Client: The target is a pyridoxamine 5'-phosphate oxidase family protein from Treponema.

Target sequence: MSKLLDSIKKTGVFFVATADGNEPHVRPFGAVEEIDGKIYLVTGNKKAVFRQFIANPKIEFAGIYEDGSWIRVSGRVRRTDDIKLKEKYLELRPTLQKIYKADDGIFEVFELVEPVGYIYSGTNVTKIEG

Starting binder: MKTLKEELEEILKLLEANEDNPQKVVDEMEEMFDRLIDAYFDEYPDDHKESDEIAEIFEDLLDAKDQFLDNGGSKKGMIVVKMVIEDFLDLLD

The predicted pose of the binder on its target:
Amino acid sequence: MSKLLDSIKKTGVFFVATADGNEPHVRPFGAVEEIDGKIYLVTGNKKAVFRQFIANPKIEFAGIYEDGSWIRVSGRVRRTDDIKLKEKYLELRPTLQKIYKADDGIFEVFELVEPVGYIYSGTNVTKIEG
Amino acid sequence: MKTLKEELEEILKLLEANEDNPQKVVDEMEEMFDRLIDAYFDEYPDDHKESDEIAEIFEDLLDAKDQFLDNGGSKKGMIVVKMVIEDFLDLLD
């Protein structure tokens, strides 16, 4: 498990920013997993965030820790089309199986590509790479 | 069977009653979310979507629930769940 994944999971909730042209949007995400050394986010293809990921794959997200320090992560999202990857993701997060199936035509898995994280604690800034 | 609105209201009430120690209700919350999910799909069947807003906020709530349970019932996780439930209830009015 990568240091970056651990840092993202430690937030408990992270808020993902997307763009719709010049219009910013943000919403909470809870699901993040690492499979074969790559980090993945998930959503359904009926949601606005899916269309925003497709239209502009550049994203940034942030989360705060219990001690008031916080992380910022930037990168790009890349849609996957791998049924075994979707199955593995649902195995790692069984609660999602009540809403999604790997082959339902709705469940979407996005690779987080070239992520760069920064942790801010007081005046300290620590860089974390994926 | 309770309605989606009633299930949302029950969850909110339980969290409000346990604001200082939300970790104590993690198992009960898991059971309540299971019932909420059943109520949602009863009221919003697969082959018909009335509003993207309803589907979007339901998935936001499930994401908020997952992180709450994963972190053992943290106060931060509870706050996110409560906010999404309140917004969901507003949409149902």
């Amino acid at each position: 498990m990568s240091k970056l994944l651990d840092s993202i999971k430690k937030t408990g909730v992270f808020f993902v920013a997307t763009a719709d042209g010049n219009e910013p949007h943000v919403r909470p995400f809870g699901a993040v997993e690492e499979i074969d050394g790559k980090i993945y986010l998930v959503t359904g293809n009926k949601k606005a965030v899916f269309r925003q990921f497709i239209a502009n794959p550049k994203i940034e997200f942030a989360g705060i820790y219990e001690d008031g320090s916080w992380i910022r992560v930037s990168g790009r999202v890349r849609r996957t089309d791998d049924i075994k990857l979707k199955e593995k993701y649902l195995e790692l997060r069984p609660t999602l199986q009540k809403i999604y199936k790997a082959d339902d035509g709705i469940f979407e898995v996005f690779e987080l590509v070239e992520p760069v994280g920064y942790i801010y604690s007081g005046t300290n800034v620590t860089k974390i790479e994926g | 069977m309770k309605t989606l609105k009633e299930e949302l209201e029950e969850i909110l009430k339980l969290l409000e009653a346990n604001e200082d120690n939300p970790q104590k209700v993690v198992d009960e919350m898991e059971e309540m979310f299971d019932r909420l999910i059943d109520a949602y799909f009863d009221e919003y069947p697969d082959d018909h979507k009335e509003s993207d807003e309803i589907a979007e906020i339901f998935e936001d709530l499930l994401d908020a629930k997952d992180q709450f349970l994963d972190n053992g019932g943290s106060k931060k996780g509870m706050i996110v769940v409560k906010m999404v439930i309140e917004d969901f209830l507003d949409l149902l009015d």

Consultant: Every structure and effect on binding described here comes from computation, not experiment.

Client: With aspartate in place of the binder's Glu59 and alanine in place of Lys76, is binding tightened or loosened?

Consultant: Loosened, the prediction says. The positions lie in helices 3 and 4, but neither design docks convincingly, so contacts offer no explanation. The starting binder remains the template, the best design so far.

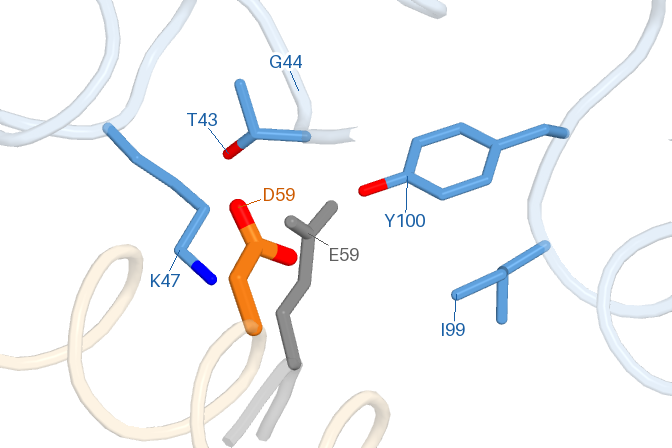
Aspartate in place of Glu59, with the old side chain gray, the new one orange, and target residues including Thr43 and Lys47 blue. Each close-up shows one of several predicted models, with close polar atoms joined by dashes; only those that persist from model to model count as bonds in the text.

Client: Suppose someone put glutamate in place of Lys76 and leucine in place of Val80. Would that be an upgrade?

Consultant: No, a predicted downgrade. Reversing a charge and enlarging a hydrophobic side chain in helix 4 still leaves the binder's placement uncertain.

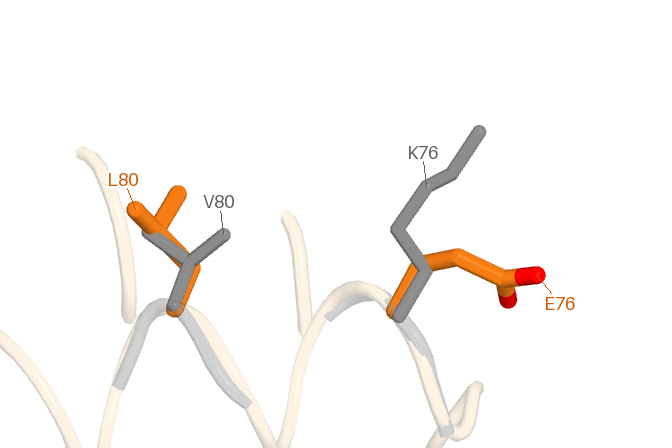
Glutamate in place of Lys76 and leucine in place of Val80, with the old binder overlaid on the new pose.

Client: Would tyrosine in place of Phe58, glutamine in place of Glu59 and proline in place of Asp60 tighten or loosen the grip?

Consultant: Loosen it, as modelled. Proline may disrupt helix 3, where all three sit, but there is no dependable complex to inspect.

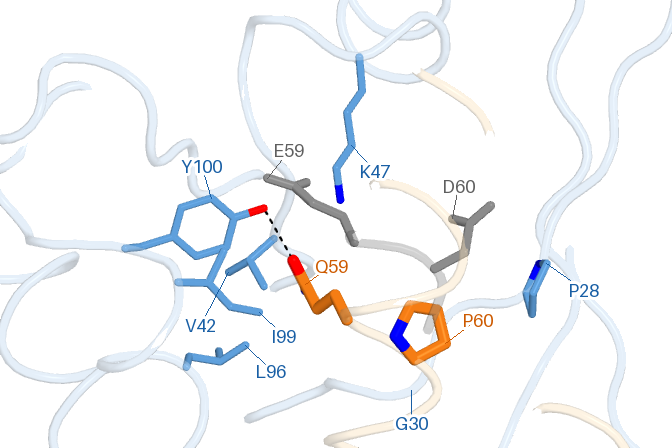
Glutamine in place of Glu59 and proline in place of Asp60, with target Pro28, Lys47 and Tyr100.

Client: Imagine the template with arginine in place of Gln23 and asparagine in place of Asp63. How would its affinity compare?

Consultant: Its predicted affinity is higher, and this variant becomes the template. The binder now has a defined placement. Asn63 in helix 3 rests against the target's Pro28, Phe29 and Gly30, hydrogen bonding to the backbone of Pro28 and Gly30. An amide can donate to backbone carbonyls where a carboxylate cannot, which may explain the gain. Arg23 in helix 2 makes no consistent contact here, though its contribution cannot be excluded.

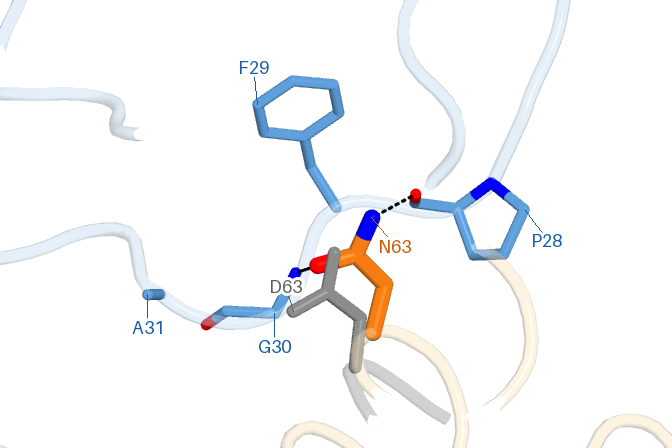
Asparagine in place of Asp63, with target Pro28, Phe29 and Gly30.

Client: What consequence do aspartate in place of Glu59 and phenylalanine in place of Asp66 have?

Consultant: Computed binding becomes much weaker, and the docking turns uncertain. In the template's helix 3, Glu59 hydrogen bonds to target Thr43 and lies against Lys47, while Asp66 touches target Gly30 and pairs with Arg93. The shorter acid may not reach, and the ring cannot form a salt bridge.

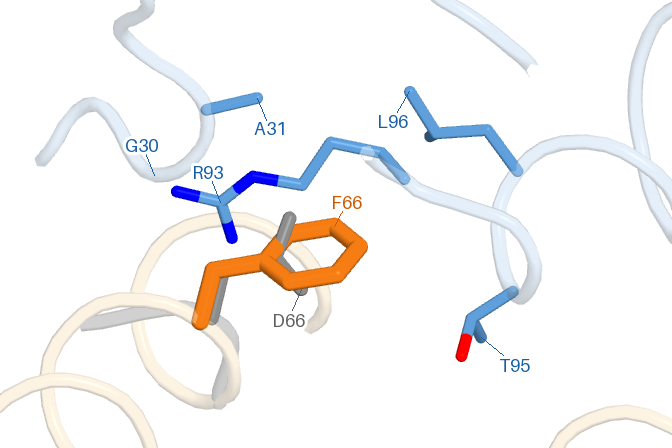
Phenylalanine in place of Asp66, with target Gly30, Arg93 and Leu96.

Client: What is the expected outcome of tyrosine in place of Lys49 together with phenylalanine in place of Asp66?

Consultant: Probably greatly diminished binding, with no reliable placement. Lys49, in a binder loop, has no lasting contact to lose, so suspicion falls on removing Asp66's salt bridge, although neither mutation is isolated.

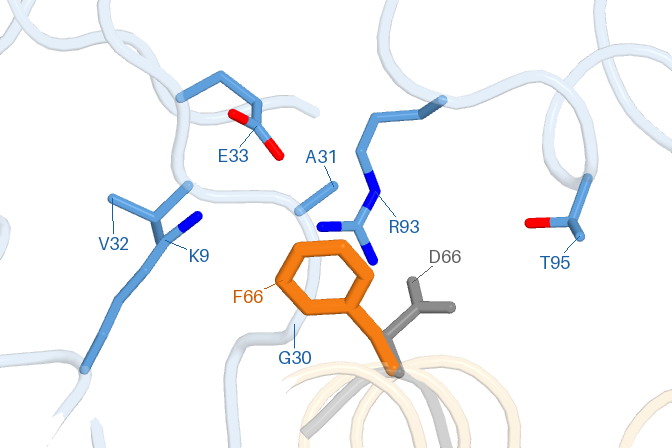
Phenylalanine in place of Asp66, overlaid on the template's pose, with target Lys9, Ala31 and Arg93.

Client: With isoleucine in place of Phe41 and tyrosine in place of Lys49, is binding tightened or loosened?

Consultant: Tightened, by the look of the model, and both carry forward. In helix 2, Phe41 leans on target Ile99, whereas the smaller Ile41 meets Lys98. Tyr49 only grazes target Lys46. Elsewhere, binder Asp66 gains a hydrogen bond to the backbone of target Ala31, and Asp70 a salt bridge to target Lys9, while other contacts go, including Asp47's pairing with target Lys47. The benefit may therefore be indirect.

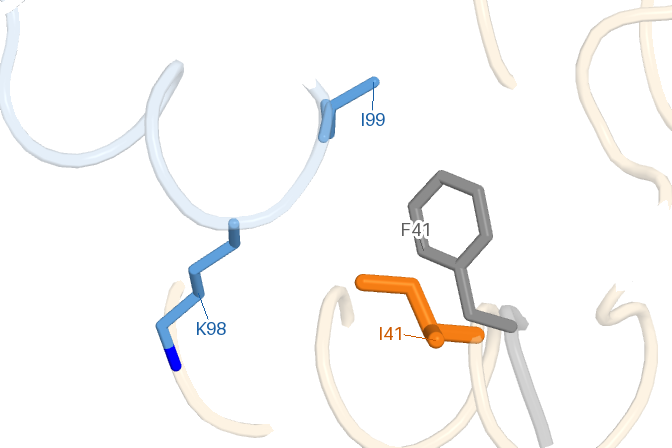
Isoleucine in place of Phe41, with target Lys98 and Ile99.

Client: Suppose we had leucine in place of Ile41 and lysine in place of Val80. An upgrade?

Consultant: No, a steep predicted downgrade, without a credible docking. Ile41 contacts target Lys98, and Val80 sits on target Val13. A charge plausibly suits that hydrophobic strand residue poorly, though leucine's different branching could also matter.

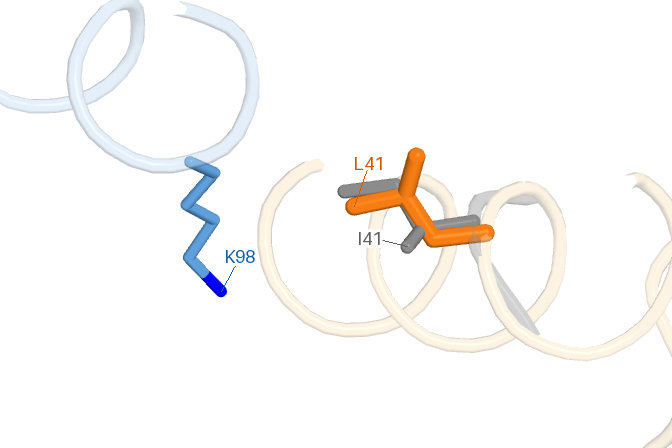
Leucine in place of Ile41, overlaid on the template's pose, with target Lys98.

Client: Would tyrosine in place of Lys65 and phenylalanine in place of Asp66 tighten or loosen the grip?

Consultant: Tighten it, in the prediction, giving a new template. Lys65 only brushes target Thr95, and Tyr65 has no steady partner. Phe66 gives up aspartate's polar bonds to nestle against target Gly30, Ala31, Thr95 and Leu96, a largely nonpolar patch suited to a ring. Binder Leu62 and Val80 pick up target Ile99 and Pro28 respectively, though Asn63 loses its bond to Pro28. Given the earlier losses with Phe66, its value seems to depend on its company, perhaps Ile41 or Tyr65.

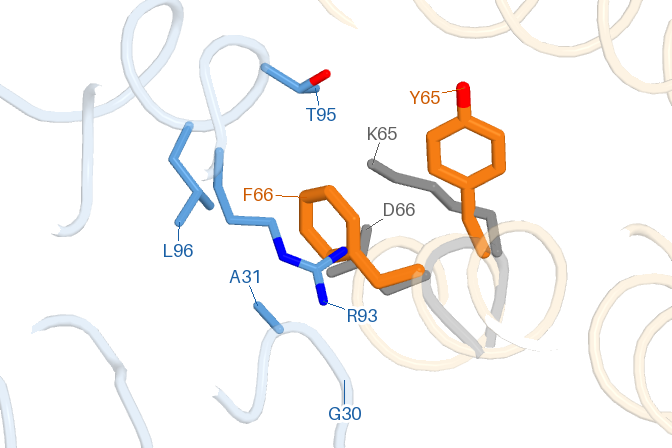
Phenylalanine in place of Asp66 and tyrosine in place of Lys65, with target Gly30, Ala31, Thr95 and Leu96.

Client: Imagine valine in place of His48, methionine in place of Ala64 and alanine in place of Asn71. How would affinity compare?

Consultant: Far lower than the template's, as computed, and the placement becomes unclear. Alanine cannot keep Asn71's hydrogen bond from helix 3 to the backbone of target Gly12. Methionine may crowd target Pro28, which Ala64 just reaches. His48, in the loop, has only a glancing contact with target Lys46 to lose.

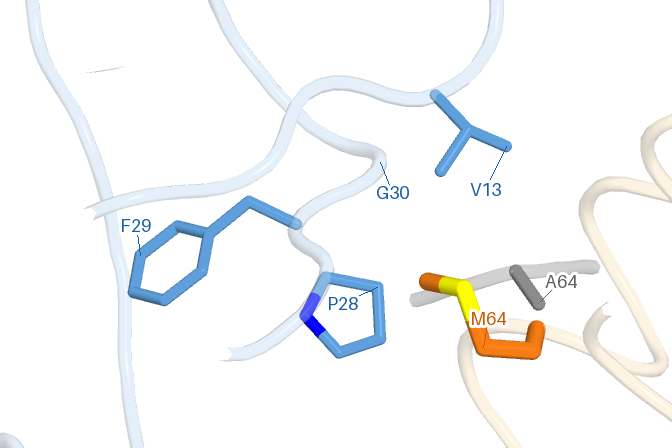
Methionine in place of Ala64, with target Val13, Pro28 and Phe29.

Client: What follows from glutamate in place of each of Asp34, Ala55 and Asp60?

Consultant: Predicted binding becomes much weaker, with no settled complex. Asp34 in helix 2 forms a salt bridge with target Lys98, which a longer acid might misalign. In helix 3, Ala55 skims target Lys47 and Asp60 skims Arg27 and Pro28. Nearby positive charges apparently do not guarantee that glutamate fits.

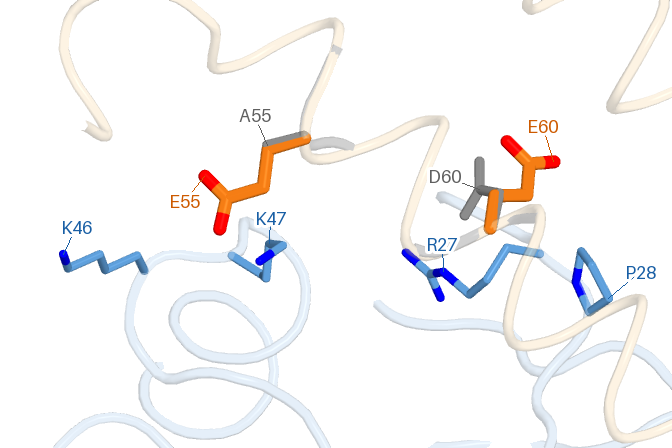
Glutamate in place of Asp60 and Ala55, overlaid on the template's pose, with target Arg27, Pro28 and Lys47.

Client: What should we expect from aspartate in place of Ser51 and methionine in place of Ala64?

Consultant: Sharply diminished binding is expected. Loop position 51 has no stable contact either way. Met64 reaches target Pro28 and Phe29, but the binder shifts: Glu59 trades target Thr43 for Tyr100, and Asp34 and Asp38 lose contacts with target Lys98. The added bulk may lever the binder out of position.

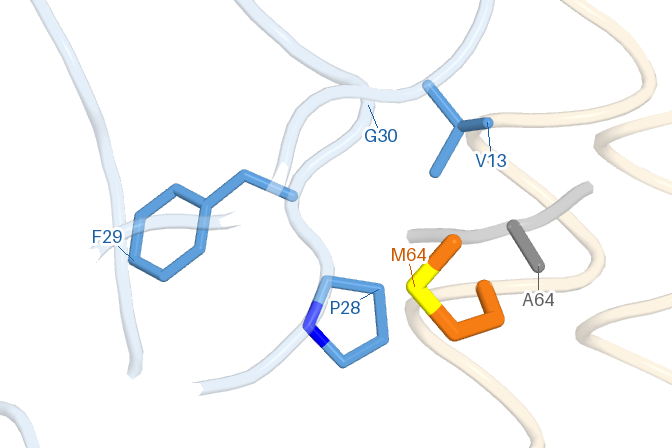
Methionine in place of Ala64, with target Pro28, Phe29 and Gly30.

Client: With asparagine in place of Asp70 and serine in place of Lys76, is binding tightened or loosened?

Consultant: Greatly loosened, according to the model. Neutral Asn70 in helix 3 forfeits salt bridges to target Lys9 and Arg93. Ser76 loses lysine's hydrogen bonds to the target backbone at Thr11 and Ile64, along with its contact with Val13. Binder Asn71 also lets go of target Gly12. Either mutation could be responsible.

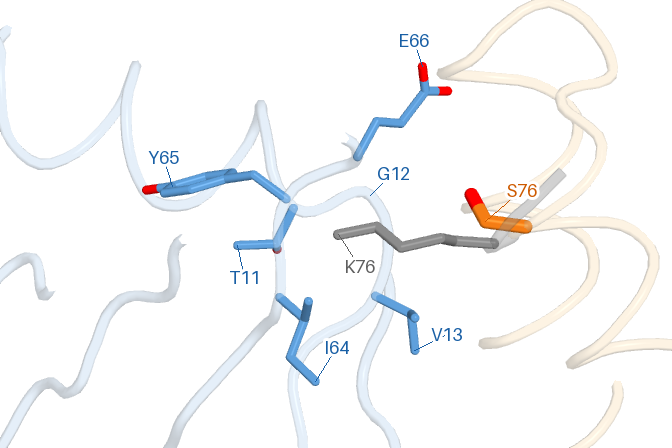
Serine in place of Lys76, with target Thr11, Val13, Ile64 and Glu66.

Client: Suppose someone put valine in place of His48, aspartate in place of Ser51 and alanine in place of Lys76. Would that be an upgrade?

Consultant: Yes, a predicted upgrade, and all three join the template. Val48's backbone hydrogen bonds to target Lys47, while Asp51 lies against that lysine and pairs with target Arg51, an acid matching a basic patch. Ala76 gives up lysine's hydrogen bonds but fits against target Gly12 and Val13, perhaps allowing a closer approach. Binder Tyr49, Asn71 and Ser74 gain bonds to the target backbone at Ile99, Thr11 and Gly12 respectively. Each mutation also appears in an earlier losing variant, so none earns the credit alone.

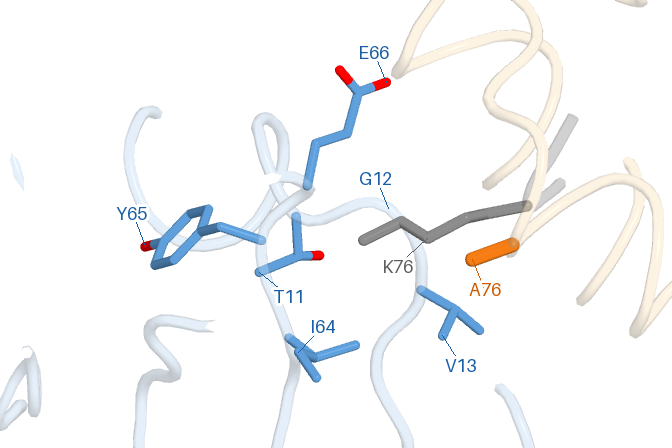
Alanine in place of Lys76, with target Thr11, Gly12 and Val13.

Client: Imagine a variant differing only by methionine in place of Ala64 and isoleucine in place of Val84. How would its affinity compare?

Consultant: Its modelled affinity is far lower. Position 84 in helix 4 has no regular contact before or after. Met64 again adds target Phe29 to alanine's contact with Pro28, and again the binder moves, separating Asp38 and Ile41 from target Lys98 and breaking Val48's bond to Lys47. Every Met64 variant fares badly, suggesting that room is limited there.

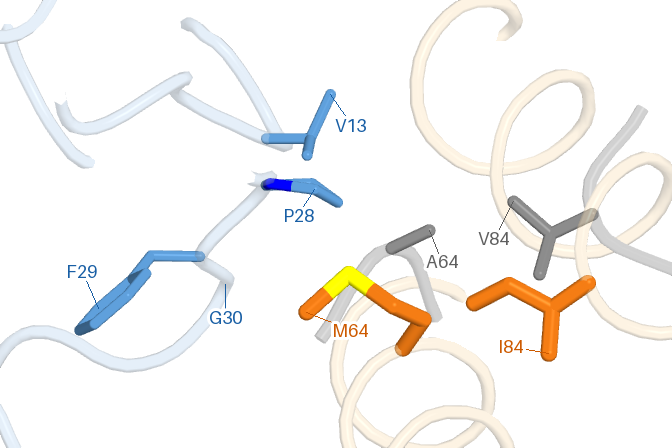
Methionine in place of Ala64 and isoleucine in place of Val84, with target Pro28 and Phe29.

Client: What do lysine in place of Glu56 and glutamate in place of Asp60 do to binding?

Consultant: It becomes much weaker in the prediction, and the docking is unresolved. Both helix 3 residues are peripheral, Glu56 near target Lys47 and Ala48, and Asp60 near Arg27 and Pro28, so lost contacts explain little. Lys56 might repel target Lys47, and Glu60 recurs from another poor variant.

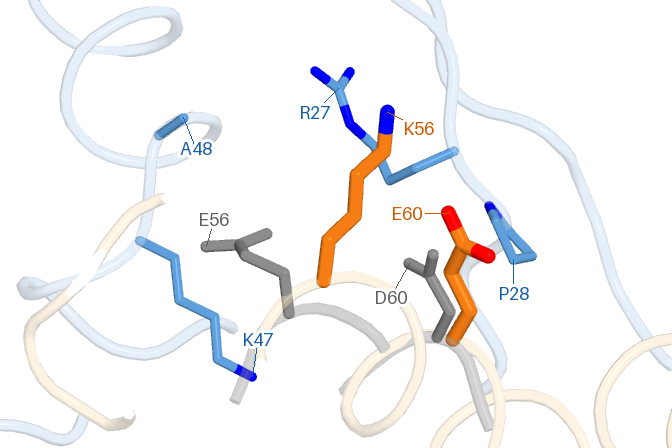
Glutamate in place of Asp60 and lysine in place of Glu56, with target Arg27, Pro28 and Lys47.

Client: What is the expected outcome of lysine in place of Glu59 and glutamine in place of Asn63?

Consultant: Probably severely diminished binding, with no trustworthy placement in the model. Glu59 bonds to target Thr43 and Lys47, so lysine would bring like charges together. Asn63 fits against target Phe29 and bonds to Gly30's backbone, a spacing that the longer glutamine may overshoot.

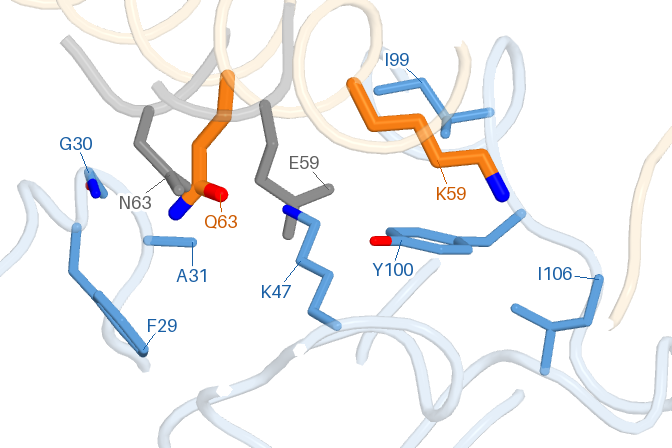
Glutamine in place of Asn63 and lysine in place of Glu59, with target Phe29, Gly30 and Lys47.

Client: Where does that leave the template?

Consultant: It is the best design overall, with a confidently modelled interface and far better predicted binding than the start. It carries Arg23, Ile41, Val48, Tyr49, Asp51, Asn63, Tyr65, Phe66 and Ala76.

Its sequence is: MKTLKEELEEILKLLEANEDNPRKVVDEMEEMFDRLIDAYIDEYPDDVYEDDEIAEIFEDLLNAYFQFLDNGGSKAGMIVVKMVIEDFLDLLD

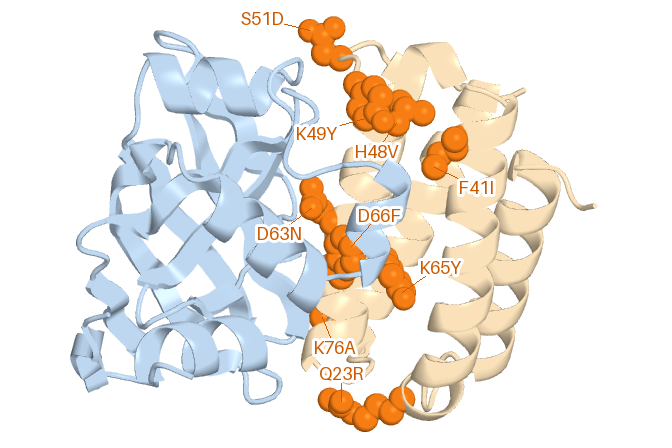
The whole final complex, with the target pale blue, the binder pale orange, and side chains that differ from the start as orange spheres.

Client: What does this target want from a binder?

Consultant: The predictions favor a helix 3 that offers amides to the target's backbone: Asn63 to Gly30, Gln67 to Phe14 and Phe29, and Asn71 to Thr11 and Gly12. They also favor acids facing the target's basic residues: Asp34 and Asp38 at Lys98, Glu50 at Lys46, Asp51 at Arg51, Glu59 at Lys47, and Asp70 at Lys9 and Arg93.

Nonpolar contacts appear to need matched sizes. Small Ala64 suits target Pro28, Ala76 and Val80 cover target Val13, and Ile37 and Ile41 rest on target Lys98. Rings fit at Tyr49, against target Ile99, Tyr100 and Ile106, and at Phe66, beside target Leu96, although Phe66 succeeds only alongside Ile41 and Tyr65.

The predictions discourage methionine at binder position 64, lysine at 56, 59 or 80, longer side chains at 60 or 63, and giving up Glu59, Asp70 or Asn71. All these warnings come from combined mutations, so each is best judged with its neighbors in mind.